Side-chain replacements in an antibody Fv directed at an acyl carrier protein

The target was an acyl carrier protein from Bacteroidota, with the sequence: MNEEKLIEIVIEILKNAKKQIPANISMNMDLRNDLGLDSFNLAEMTVRIEDITGIDVFEAGVISTLQDAINRLK

The starting Fv, with its heavy chain (HC) and light chain (LC) each numbered sequentially, was: VH: EVQLVESGGGLVQPGGSLRLSCAASGFWFDIRNMNWVRQAPGKGLEWVANISLDGSKKYYVDSVRGRFTISRDNAKNSLYLQMNSLRAEDTAVYYCARERFIRGSNPFTILLYWGQGTLVTVSS VL: DIQMTQSPSTLSASVGDRVTITCRASQSISSNLAWYQQKPRKAPKLLIYKASSLQSGVPSRFSGSGSGTEFTLTISSLQPDDFATYYCQQTYGYPWTFGGGTKVEIK

The predicted pose of the binder on its target:
Amino acid sequence: MNEEKLIEIVIEILKNAKKQIPANISMNMDLRNDLGLDSFNLAEMTVRIEDITGIDVFEAGVISTLQDAINRLK
Amino acid sequence: EVQLVESGGGLVQPGGSLRLSCAASGFWFDIRNMNWVRQAPGKGLEWVANISLDGSKKYYVDSVRGRFTISRDNAKNSLYLQMNSLRAEDTAVYYCARERFIRGSNPFTILLYWGQGTLVTVSS
Amino acid sequence: DIQMTQSPSTLSASVGDRVTITCRASQSISSNLAWYQQKPRKAPKLLIYKASSLQSGVPSRFSGSGSGTEFTLTISSLQPDDFATYYCQQTYGYPWTFGGGTKVEIK
């Protein structure tokens, strides 16, 4: 999984939740505060990522940004 | 690291009440469904209850329905089990357990992380 | 409710033996079955999920099979560390239910 696919997942989740989608999504954006992902959105995000990669990026610890999520996938 | 620590167990008379707590750390608590599972001394495991990540959905085994209430406080990273009208058959170690949902063609749920348990003894 | 019948309730085996434990559901649960290992005074540990998938960090001597109503857990070569009680669990429907357990005793 690469940055482009991760951003696509975030956009799909925001779209399905009928939320505003930022014009430019950067990997340094905070998942909750900048991207507006709530607990339901984050629960869906980890499930979608795990379905593709076999990795639950939220399994342990707390992460802040898309960059933190991608770092756990490497 | 993921930690679940139960507390609030003890000795109580039949008809009494206890409130169990489970303190969670090392993960985002508010994105996980949570469960209570119990085990009577020398016996097998029995699922007791679960609660959705926002607290909006709760399910119980029939033997505790109407007597036990599962709840959560996401600001305090805590899961609770209020146990009323306790009976001798409620004597058990009570475990707090975190769900993991596995998506795919056949989605299902497992209990991947468990606490150490807290003992509840209901005896005259 | 979906009843899970686990057999045997107790078995004795020697190090190196092949051990098989069975679990039967009272109705089809597809592959929505997990196996747990529990040692005395410890919380259960997940071994197998989705009937046959090995959890990360679990030794490859453990395997699971089955679907529908019939499931098995196999330990291909029993080790001293495998002395424990094993439980199956279904999560197909509420209330979620466990089998009665199988205590594996090392001779």
């Amino acid at each position: 999984m690469n940055e482009e696919k991760l951003i696509e997942i975030v956009i799909e989740i925001l779209k399905n939740a009928k939320k505003q989608i930022p014009a430019n999504i950067s990997m340094n954006m905070d998942l909750r505060n900048d991207l507006g992902l709530d607990s339901f959105n984050l629960a869906e995000m980890t499930v979608r990522i795990e379905d593709i990669t076999g990795i639950d990026v939220f399994e342990a610890g707390v992460i802040s940004t898309l960059q933190d999520a991608i770092n756990r996938l490497k | 690291e993921v930690q679940l620590v139960e507390s609030g167990g003890g000795l109580v008379q039949p008809g009494g009440s206890l409130r169990l707590s489970c303190a969670a750390s090392g993960f985002w608590f508010d994105i996980r469904n949570m469960n209570w599972v119990r085990q009577a001394p020398g016996k097998g495991l029995e699922w007791v209850a679960n609660i959705s990540l926002d607290g909006s959905k709760k399910y119980y085994v029939d033997s505790v329905r109407g007597r036990f209430t599962i709840s959560r406080d996401n600001a305090k990273n805590s899961l609770y089990l209020q146990m009323n009208s306790l009976r001798a058959e409620d004597t058990a170690v009570y475990y707090c357990a975190r769900e993991r949902f596995i998506r795919g063609s056949n989605p299902f749920t497992i209990l991947l992380y468990w606490g150490q348990g807290t003992l509840v003894t209901v005896s005259s | 409710d979906i009843q899970m019948t686990q057999s045997p309730s107790t078995l004795s085996a020697s190090v190196g033996d092949r051990v098989t434990i069975t679990c039967r559901a009272s109705q089809s649960i597809s592959s929505n079955l997990a196996w747990y290992q529990q040692k005395p005074r410890k919380a259960p540990k997940l071994l197998i999920y989705k009937a046959s998938s090995l959890q990360s960090g679990v030794p490859s001597r453990f395997s699971g099979s089955g679907s529908g109503t019939e499931f098995t857990l196999t330990i291909s070569s029993l080790q001293p560390d495998d002395f424990a009680t094993y439980y199956c669990q279904q999560t197909y429907g509420y209330p979620w239910t466990f089998g009665g357990g199988t205590k594996v005793e090392i001779k």

All structures and binding outcomes described here were computed by a predictive model, not measured.

The first round combined HC W28→D, R98→A, F101→K and R103→Q. In CDR-H1, W28 had rested against target R32, L42, F58, V62 and I63. In CDR-H3, R98 had formed a salt bridge with target E59 and a hydrogen bond to its backbone, F101 had lain against target V47, and R103 had paired with target E44 while touching V47 and D51. Computed binding fell sharply, and the starting design remained the working design. The variant could not be placed reliably. Putting a small carboxylate on a mostly hydrophobic patch was plausibly costly, although its effect could not be separated from the others.

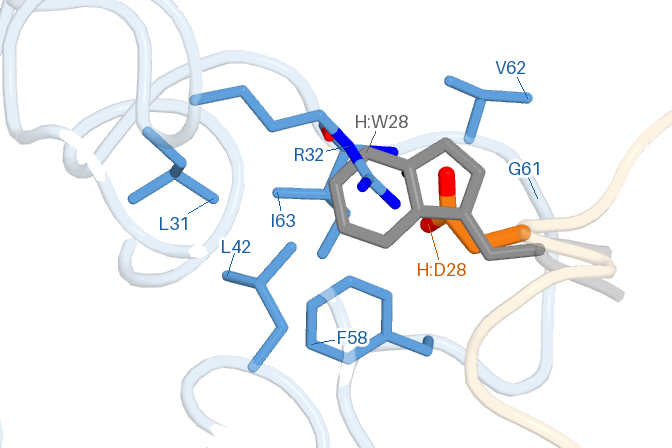
HC W28→D beside target L31, R32, L42, F58, V62 and I63, with the old side chain in gray, the new one in orange and the target's residues in blue. In every panel, a dashed line is a polar contact in that particular model; the text goes by what most predictions agree on, which may be fewer bonds.

Round 2 made four replacements in CDR-H3: HC F101→R, S105→D, P107→I and Y113→L. F101 had contacted target V47, and Y113 had lain against target E59 and hydrogen-bonded to it; S105 and P107 had no lasting partners. The calculation favored the variant, which became the working design. R101 only grazed V47, the other new residues made no persistent contact, and HC R98 lost its salt bridge to E59. The contacts did not explain the gain, but they suggested that neither aromatic ring was essential.

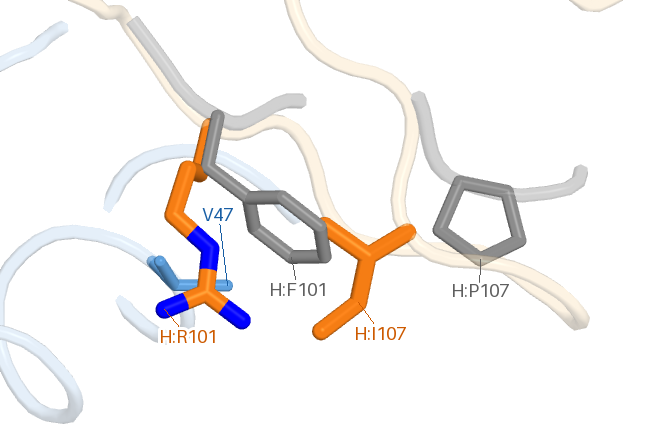
HC F101→R and P107→I, shown with target V47.

Round 3 introduced HC G26→P, D30→M, R101→G and I102→P. G26 had shared a main-chain hydrogen bond with target G61, and D30 had formed a salt bridge with target R32 and hydrogen bonds with target S39. R101 and I102 had only brushed target V47 and E50, respectively. The result was a large predicted loss, with no dependable pose. Methionine could not have reproduced the polar bonds of aspartate, and the prolines may have distorted their loops.

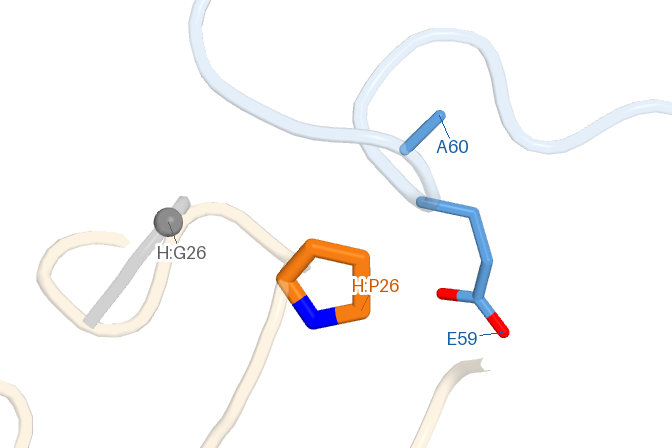
HC G26→P near target E59 and A60.

In round 4, HC K57→E in CDR-H2 was paired with HC L112→A in CDR-H3. K57 had made no sustained contact with the target, and L112 had just reached target E59. Computed binding went up, and both replacements were carried forward. Neither new residue engaged the target, so the contacts left the improvement unexplained.

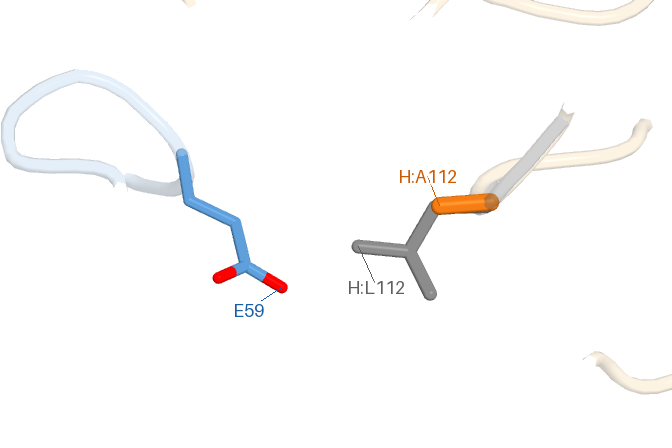
HC L112→A, shown with target E59.

Round 5 tested HC G26→N, L53→I, D54→E and I102→P. G26 had been bonded to the backbone of target G61, and I102 had lightly touched target E50. In CDR-H2, L53 had sat against target S39 and F40, and D54 against F40. By the model, this variant was much less likely to bind, and its position on the target was uncertain. The CDR-H2 replacements preserved chemistry but altered branching and length, which may have spoiled the fit around F40. The proline, shared with round 3, was an equally possible cause.

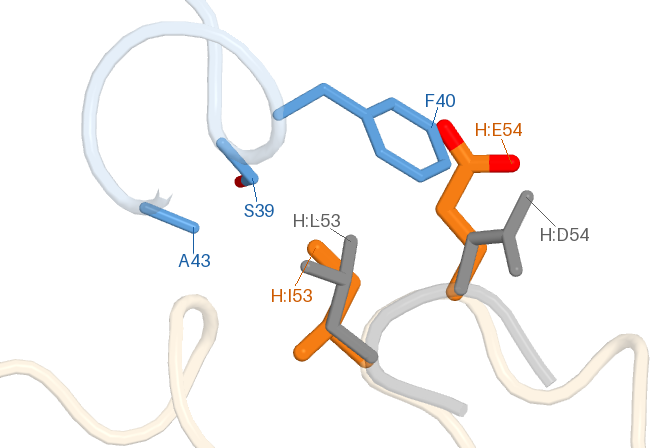
HC L53→I and D54→E beside target S39, F40 and A43.

Round 6 consisted of HC R32→M and R100→N. R32, in CDR-H1, had made a salt bridge to target D56 and a hydrogen bond to the backbone of target F58, while R100, in CDR-H3, had paired with target E50. The calculation strongly disfavored the combination and gave no trustworthy complex. Both replacements removed a positive charge facing a carboxylate, so the acidic stretch of the target had probably lost partners it needed.

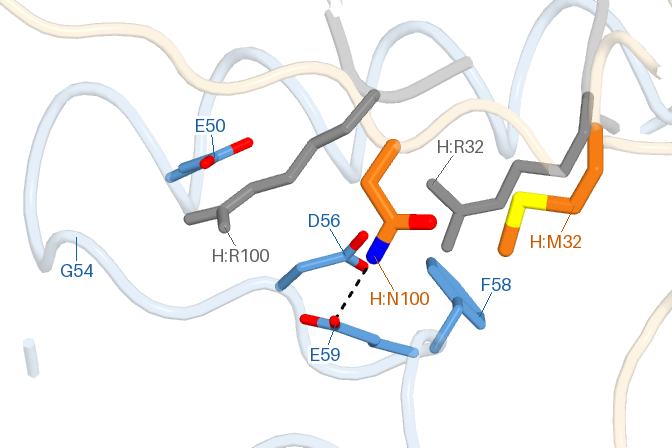
HC R32→M and R100→N, with target E50, G54, D56, F58 and E59.

Round 7 exchanged two threonines, HC T109→S in CDR-H3 and LC T91→S in CDR-L3. Neither had been in regular contact with the target. The pair gave a predicted gain and entered the working design. The serines also stayed clear of the target, but HC R100 acquired a hydrogen bond to the backbone of target G54. Removing the methyl groups may have allowed CDR-H3 to settle slightly differently.

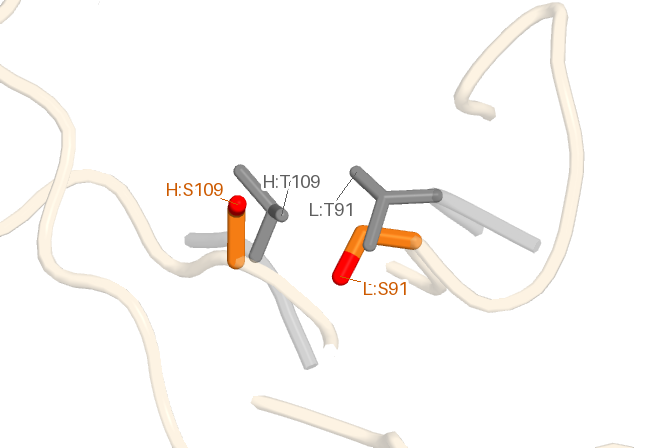
HC T109→S and LC T91→S, with no target residue close enough to be drawn.

Round 8 brought together HC F27→Y, R32→V, L53→G and R103→P. F27 had skimmed target F58, G61 and V62, R32 had held target D56 and the F58 backbone, and L53 had leaned on target S39 and F40. R103 had formed salt bridges with target E44 and D51 and touched V47, close to the like-charged R48. Computed binding dropped steeply, and no convincing pose emerged. The loss of the arginines and of the leucine side chain offered likely reasons, though none was isolated.

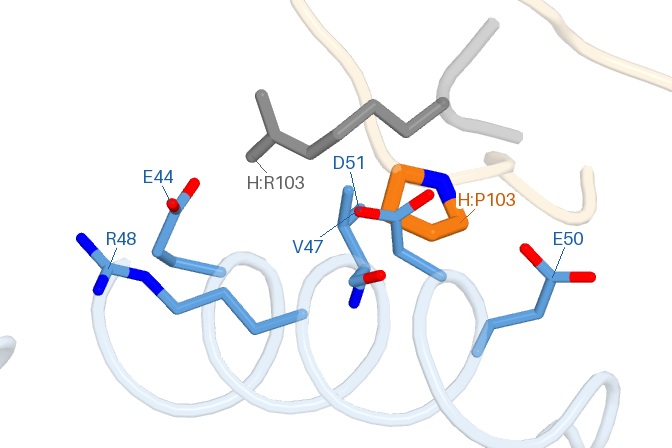
HC R103→P, with the variant laid onto the earlier design's pose, near target E44, V47, R48, E50 and D51.

Round 9 changed only HC G26→D, at a point where the glycine had been in marginal contact with target G61 and V62. Computed binding was essentially unchanged, and the glycine was retained. Aspartate made the same marginal contacts, while HC L53 slipped off target S39. The position evidently had room for a small side chain but offered it no useful partner.

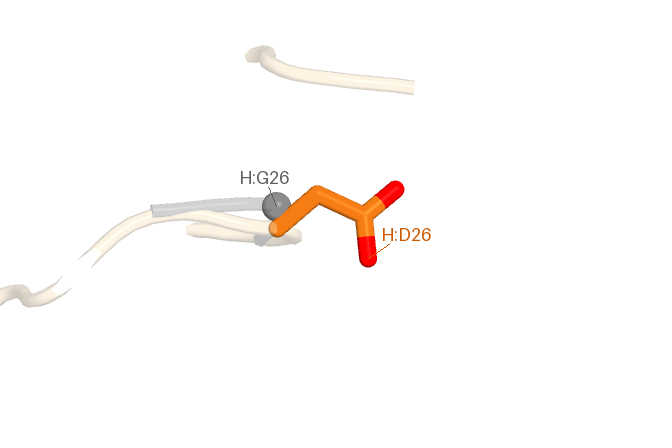
HC G26→D, with no target residue near enough to be shown.

Round 10 was the single replacement HC R100→G. The arginine had formed a salt bridge with target E50, hydrogen-bonded to the backbone of target G54 and rested on target D56. The model predicted a large loss and could not settle on a complex. This showed the importance of R100 by itself and agreed with round 6. Its long, positively charged side chain probably tied the acidic helix to the adjoining loop of the target, and glycine may also have loosened CDR-H3.

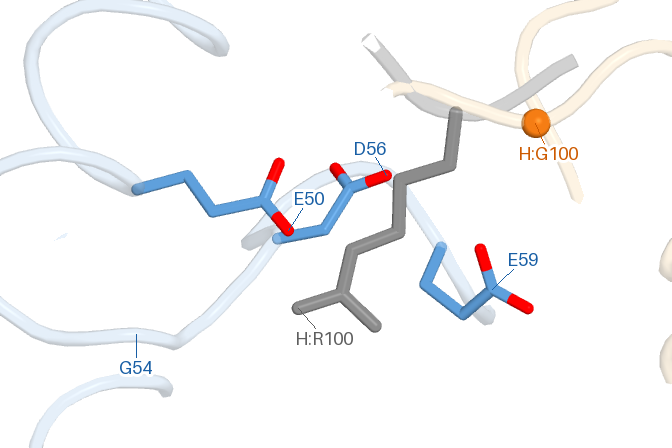
HC R100→G, with target E50, G54, D56 and E59.

In round 11 the replacements were HC F27→V, I31→L, D54→F and R98→K. F27 had been at the fringe of target F58, G61 and V62, and I31 had fitted against target S39, L42 and F58. D54 had touched target F40, and R98 had bonded to the backbone of target E59. The variant was heavily disfavored by the calculation, and its pose was unreliable. Leucine and lysine kept the character of the original residues but not their geometry, which may have mattered, as may the bulk added at position 54.

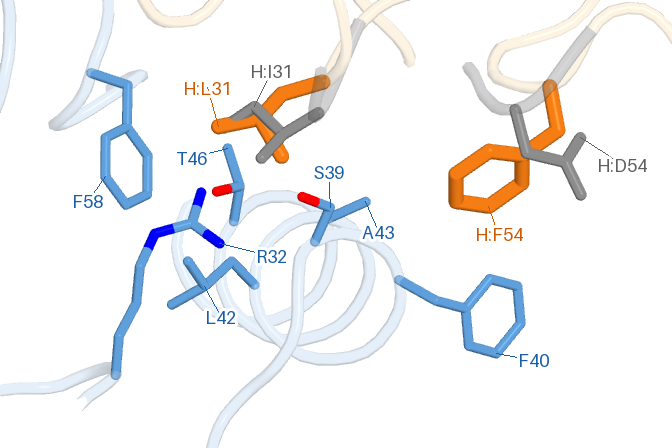
HC I31→L and D54→F, with target S39, F40, L42, A43 and F58.

Round 12 combined HC R32→S, L53→M and I102→V with LC Q55→F in CDR-L2. R32 had engaged target D56 and F58, L53 had contacted target S39 and F40, I102 had lain on target E50, and Q55 had scarcely reached target E59. Computed binding went down by a wide margin. S32 had no stable contact, whereas M53 lay against target F40 and A43, V102 stayed on E50, and F55 met E59. HC R98 now paired with target D56, HC R100 with E59, and LC Y49 hydrogen-bonded to E50. These new bonds did not compensate. Every replacement of HC R32 accompanied a large loss, making it a likely contributor, though it was never changed alone.

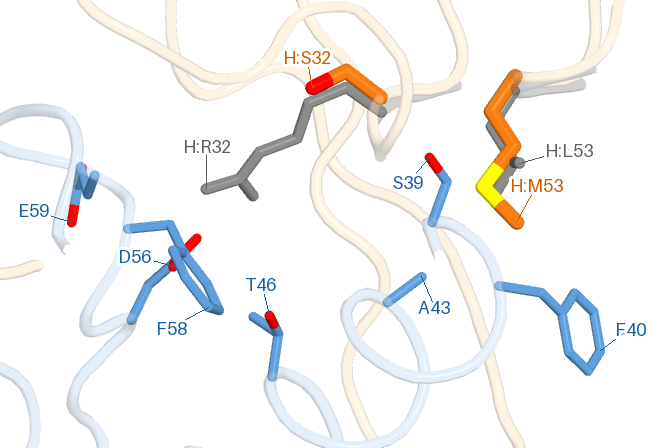
HC R32→S and L53→M, with target S39, F40, A43, D56 and F58.

Round 13 tried HC I31→Y, L53→F, R98→K and R101→P. I31 had nestled against target S39, L42 and F58, and L53 against S39 and F40. R98 had bonded to the target E59 backbone, and R101 had grazed target V47. By the model, the variant was far less likely to bind, and it had no well-defined placement. The aromatic rings may have crowded the helix bearing target S39 and F40, but the lysine or proline could also have been responsible.

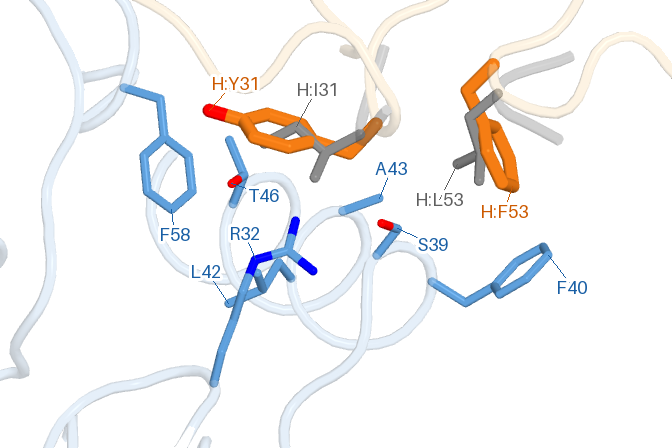
HC I31→Y and L53→F, with target S39, F40, L42, A43 and F58.

Round 14 examined HC D30→S alone. The aspartate had made a salt bridge with target R32 and hydrogen bonds with target S39, one involving the backbone. A large predicted loss followed. Serine retained only faint contact with either residue. Together with the methionine of round 3, this suggested that the site needed a carboxylate, able both to pair with the arginine and to accept a hydrogen bond.

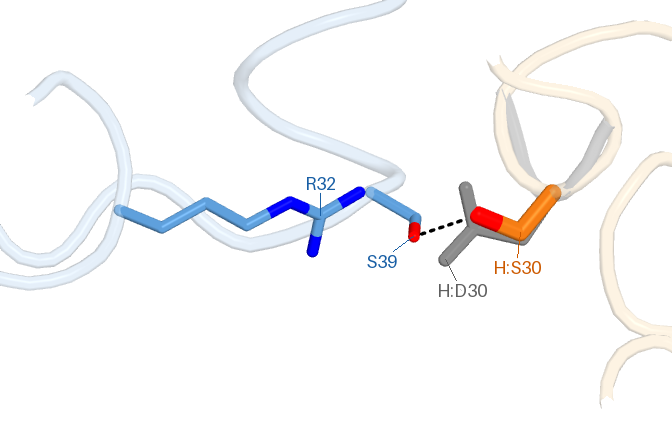
HC D30→S, with target R32 and S39.

Round 15 made the replacement LC N32→R in CDR-L1, where the asparagine had had no consistent target contact. Computed binding rose, and the variant became the working design. The arginine found no direct partner either, while HC L53 lost contact with target S39 and HC R103 with target E44 and V47. Added positive charge may have suited the acidic target at a distance, but the contacts did not account for the result.

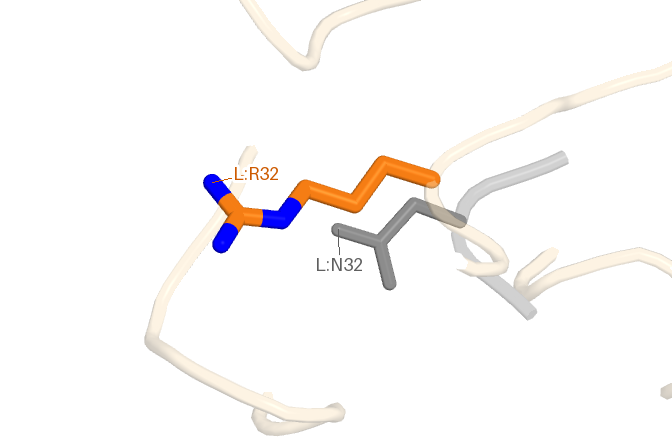
LC N32→R, with no target residue within drawing range.

Round 16 paired HC G26→F with HC R103→T. G26 had made its main-chain hydrogen bond to target G61, and R103 had rested on target D51 and formed a salt bridge with it. The calculation disfavored the variant, and it was not kept. F26 merely brushed target G61 and V62, T103 touched D51 without a charge to offer, and HC D30 exchanged its hydrogen bond to target S39 for simple contact. The lost salt bridge and hydrogen bonds were plausible causes, but the two replacements could not be disentangled.

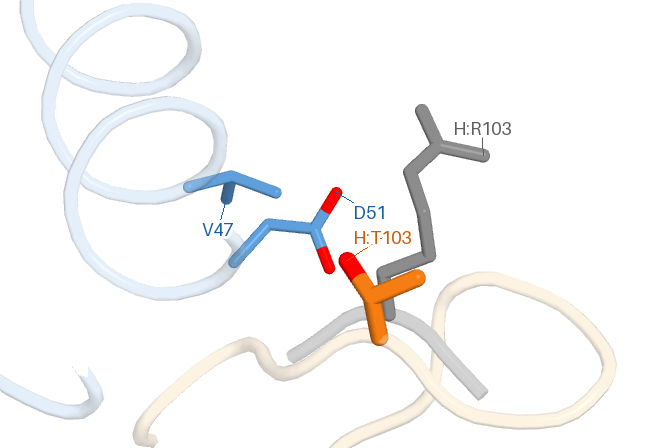
HC R103→T, with target V47 and D51.

The best design overall was that of round 15, with a confidently modelled interface and far better predicted binding than the start. It carried HC K57→E, F101→R, S105→D, P107→I, T109→S, L112→A and Y113→L, together with LC N32→R and T91→S. Its sequence was: VH: EVQLVESGGGLVQPGGSLRLSCAASGFWFDIRNMNWVRQAPGKGLEWVANISLDGSEKYYVDSVRGRFTISRDNAKNSLYLQMNSLRAEDTAVYYCARERRIRGDNIFSILALWGQGTLVTVSS VL: DIQMTQSPSTLSASVGDRVTITCRASQSISSRLAWYQQKPRKAPKLLIYKASSLQSGVPSRFSGSGSGTEFTLTISSLQPDDFATYYCQQSYGYPWTFGGGTKVEIK

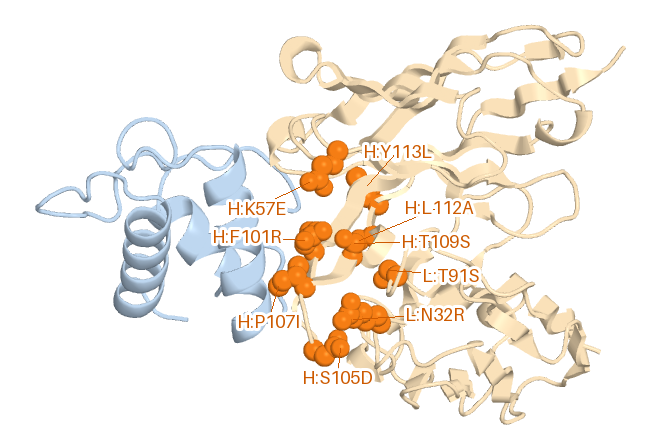
The whole final complex, with the target in pale blue, the binder in pale orange and the side chains that differ from the start as orange spheres.

The predictions favored an interface carried by the heavy chain, with charges matched to the target. The firmest evidence, from single replacements, was for a carboxylate at HC 30 facing target R32 and S39, and an arginine at HC 100 facing target E50 and D56. Combined replacements also pointed to arginines at HC 32 for target D56 and the F58 backbone, at HC 98 for the target E59 backbone, and at HC 103 for target D51. With the same caveat, the patch around target L42, F58 and I63 appeared to suit the large aromatic HC W28 and the branched HC I31, while target F40 suited HC L53 and D54.

The calculations argued against neutralizing these charges and, less decisively, against resizing the packing residues or adding prolines to the contacting loops. HC 26 tolerated aspartate without benefit. The predicted gains all came from replacements that left the main contacting residues in place and changed the loops around them.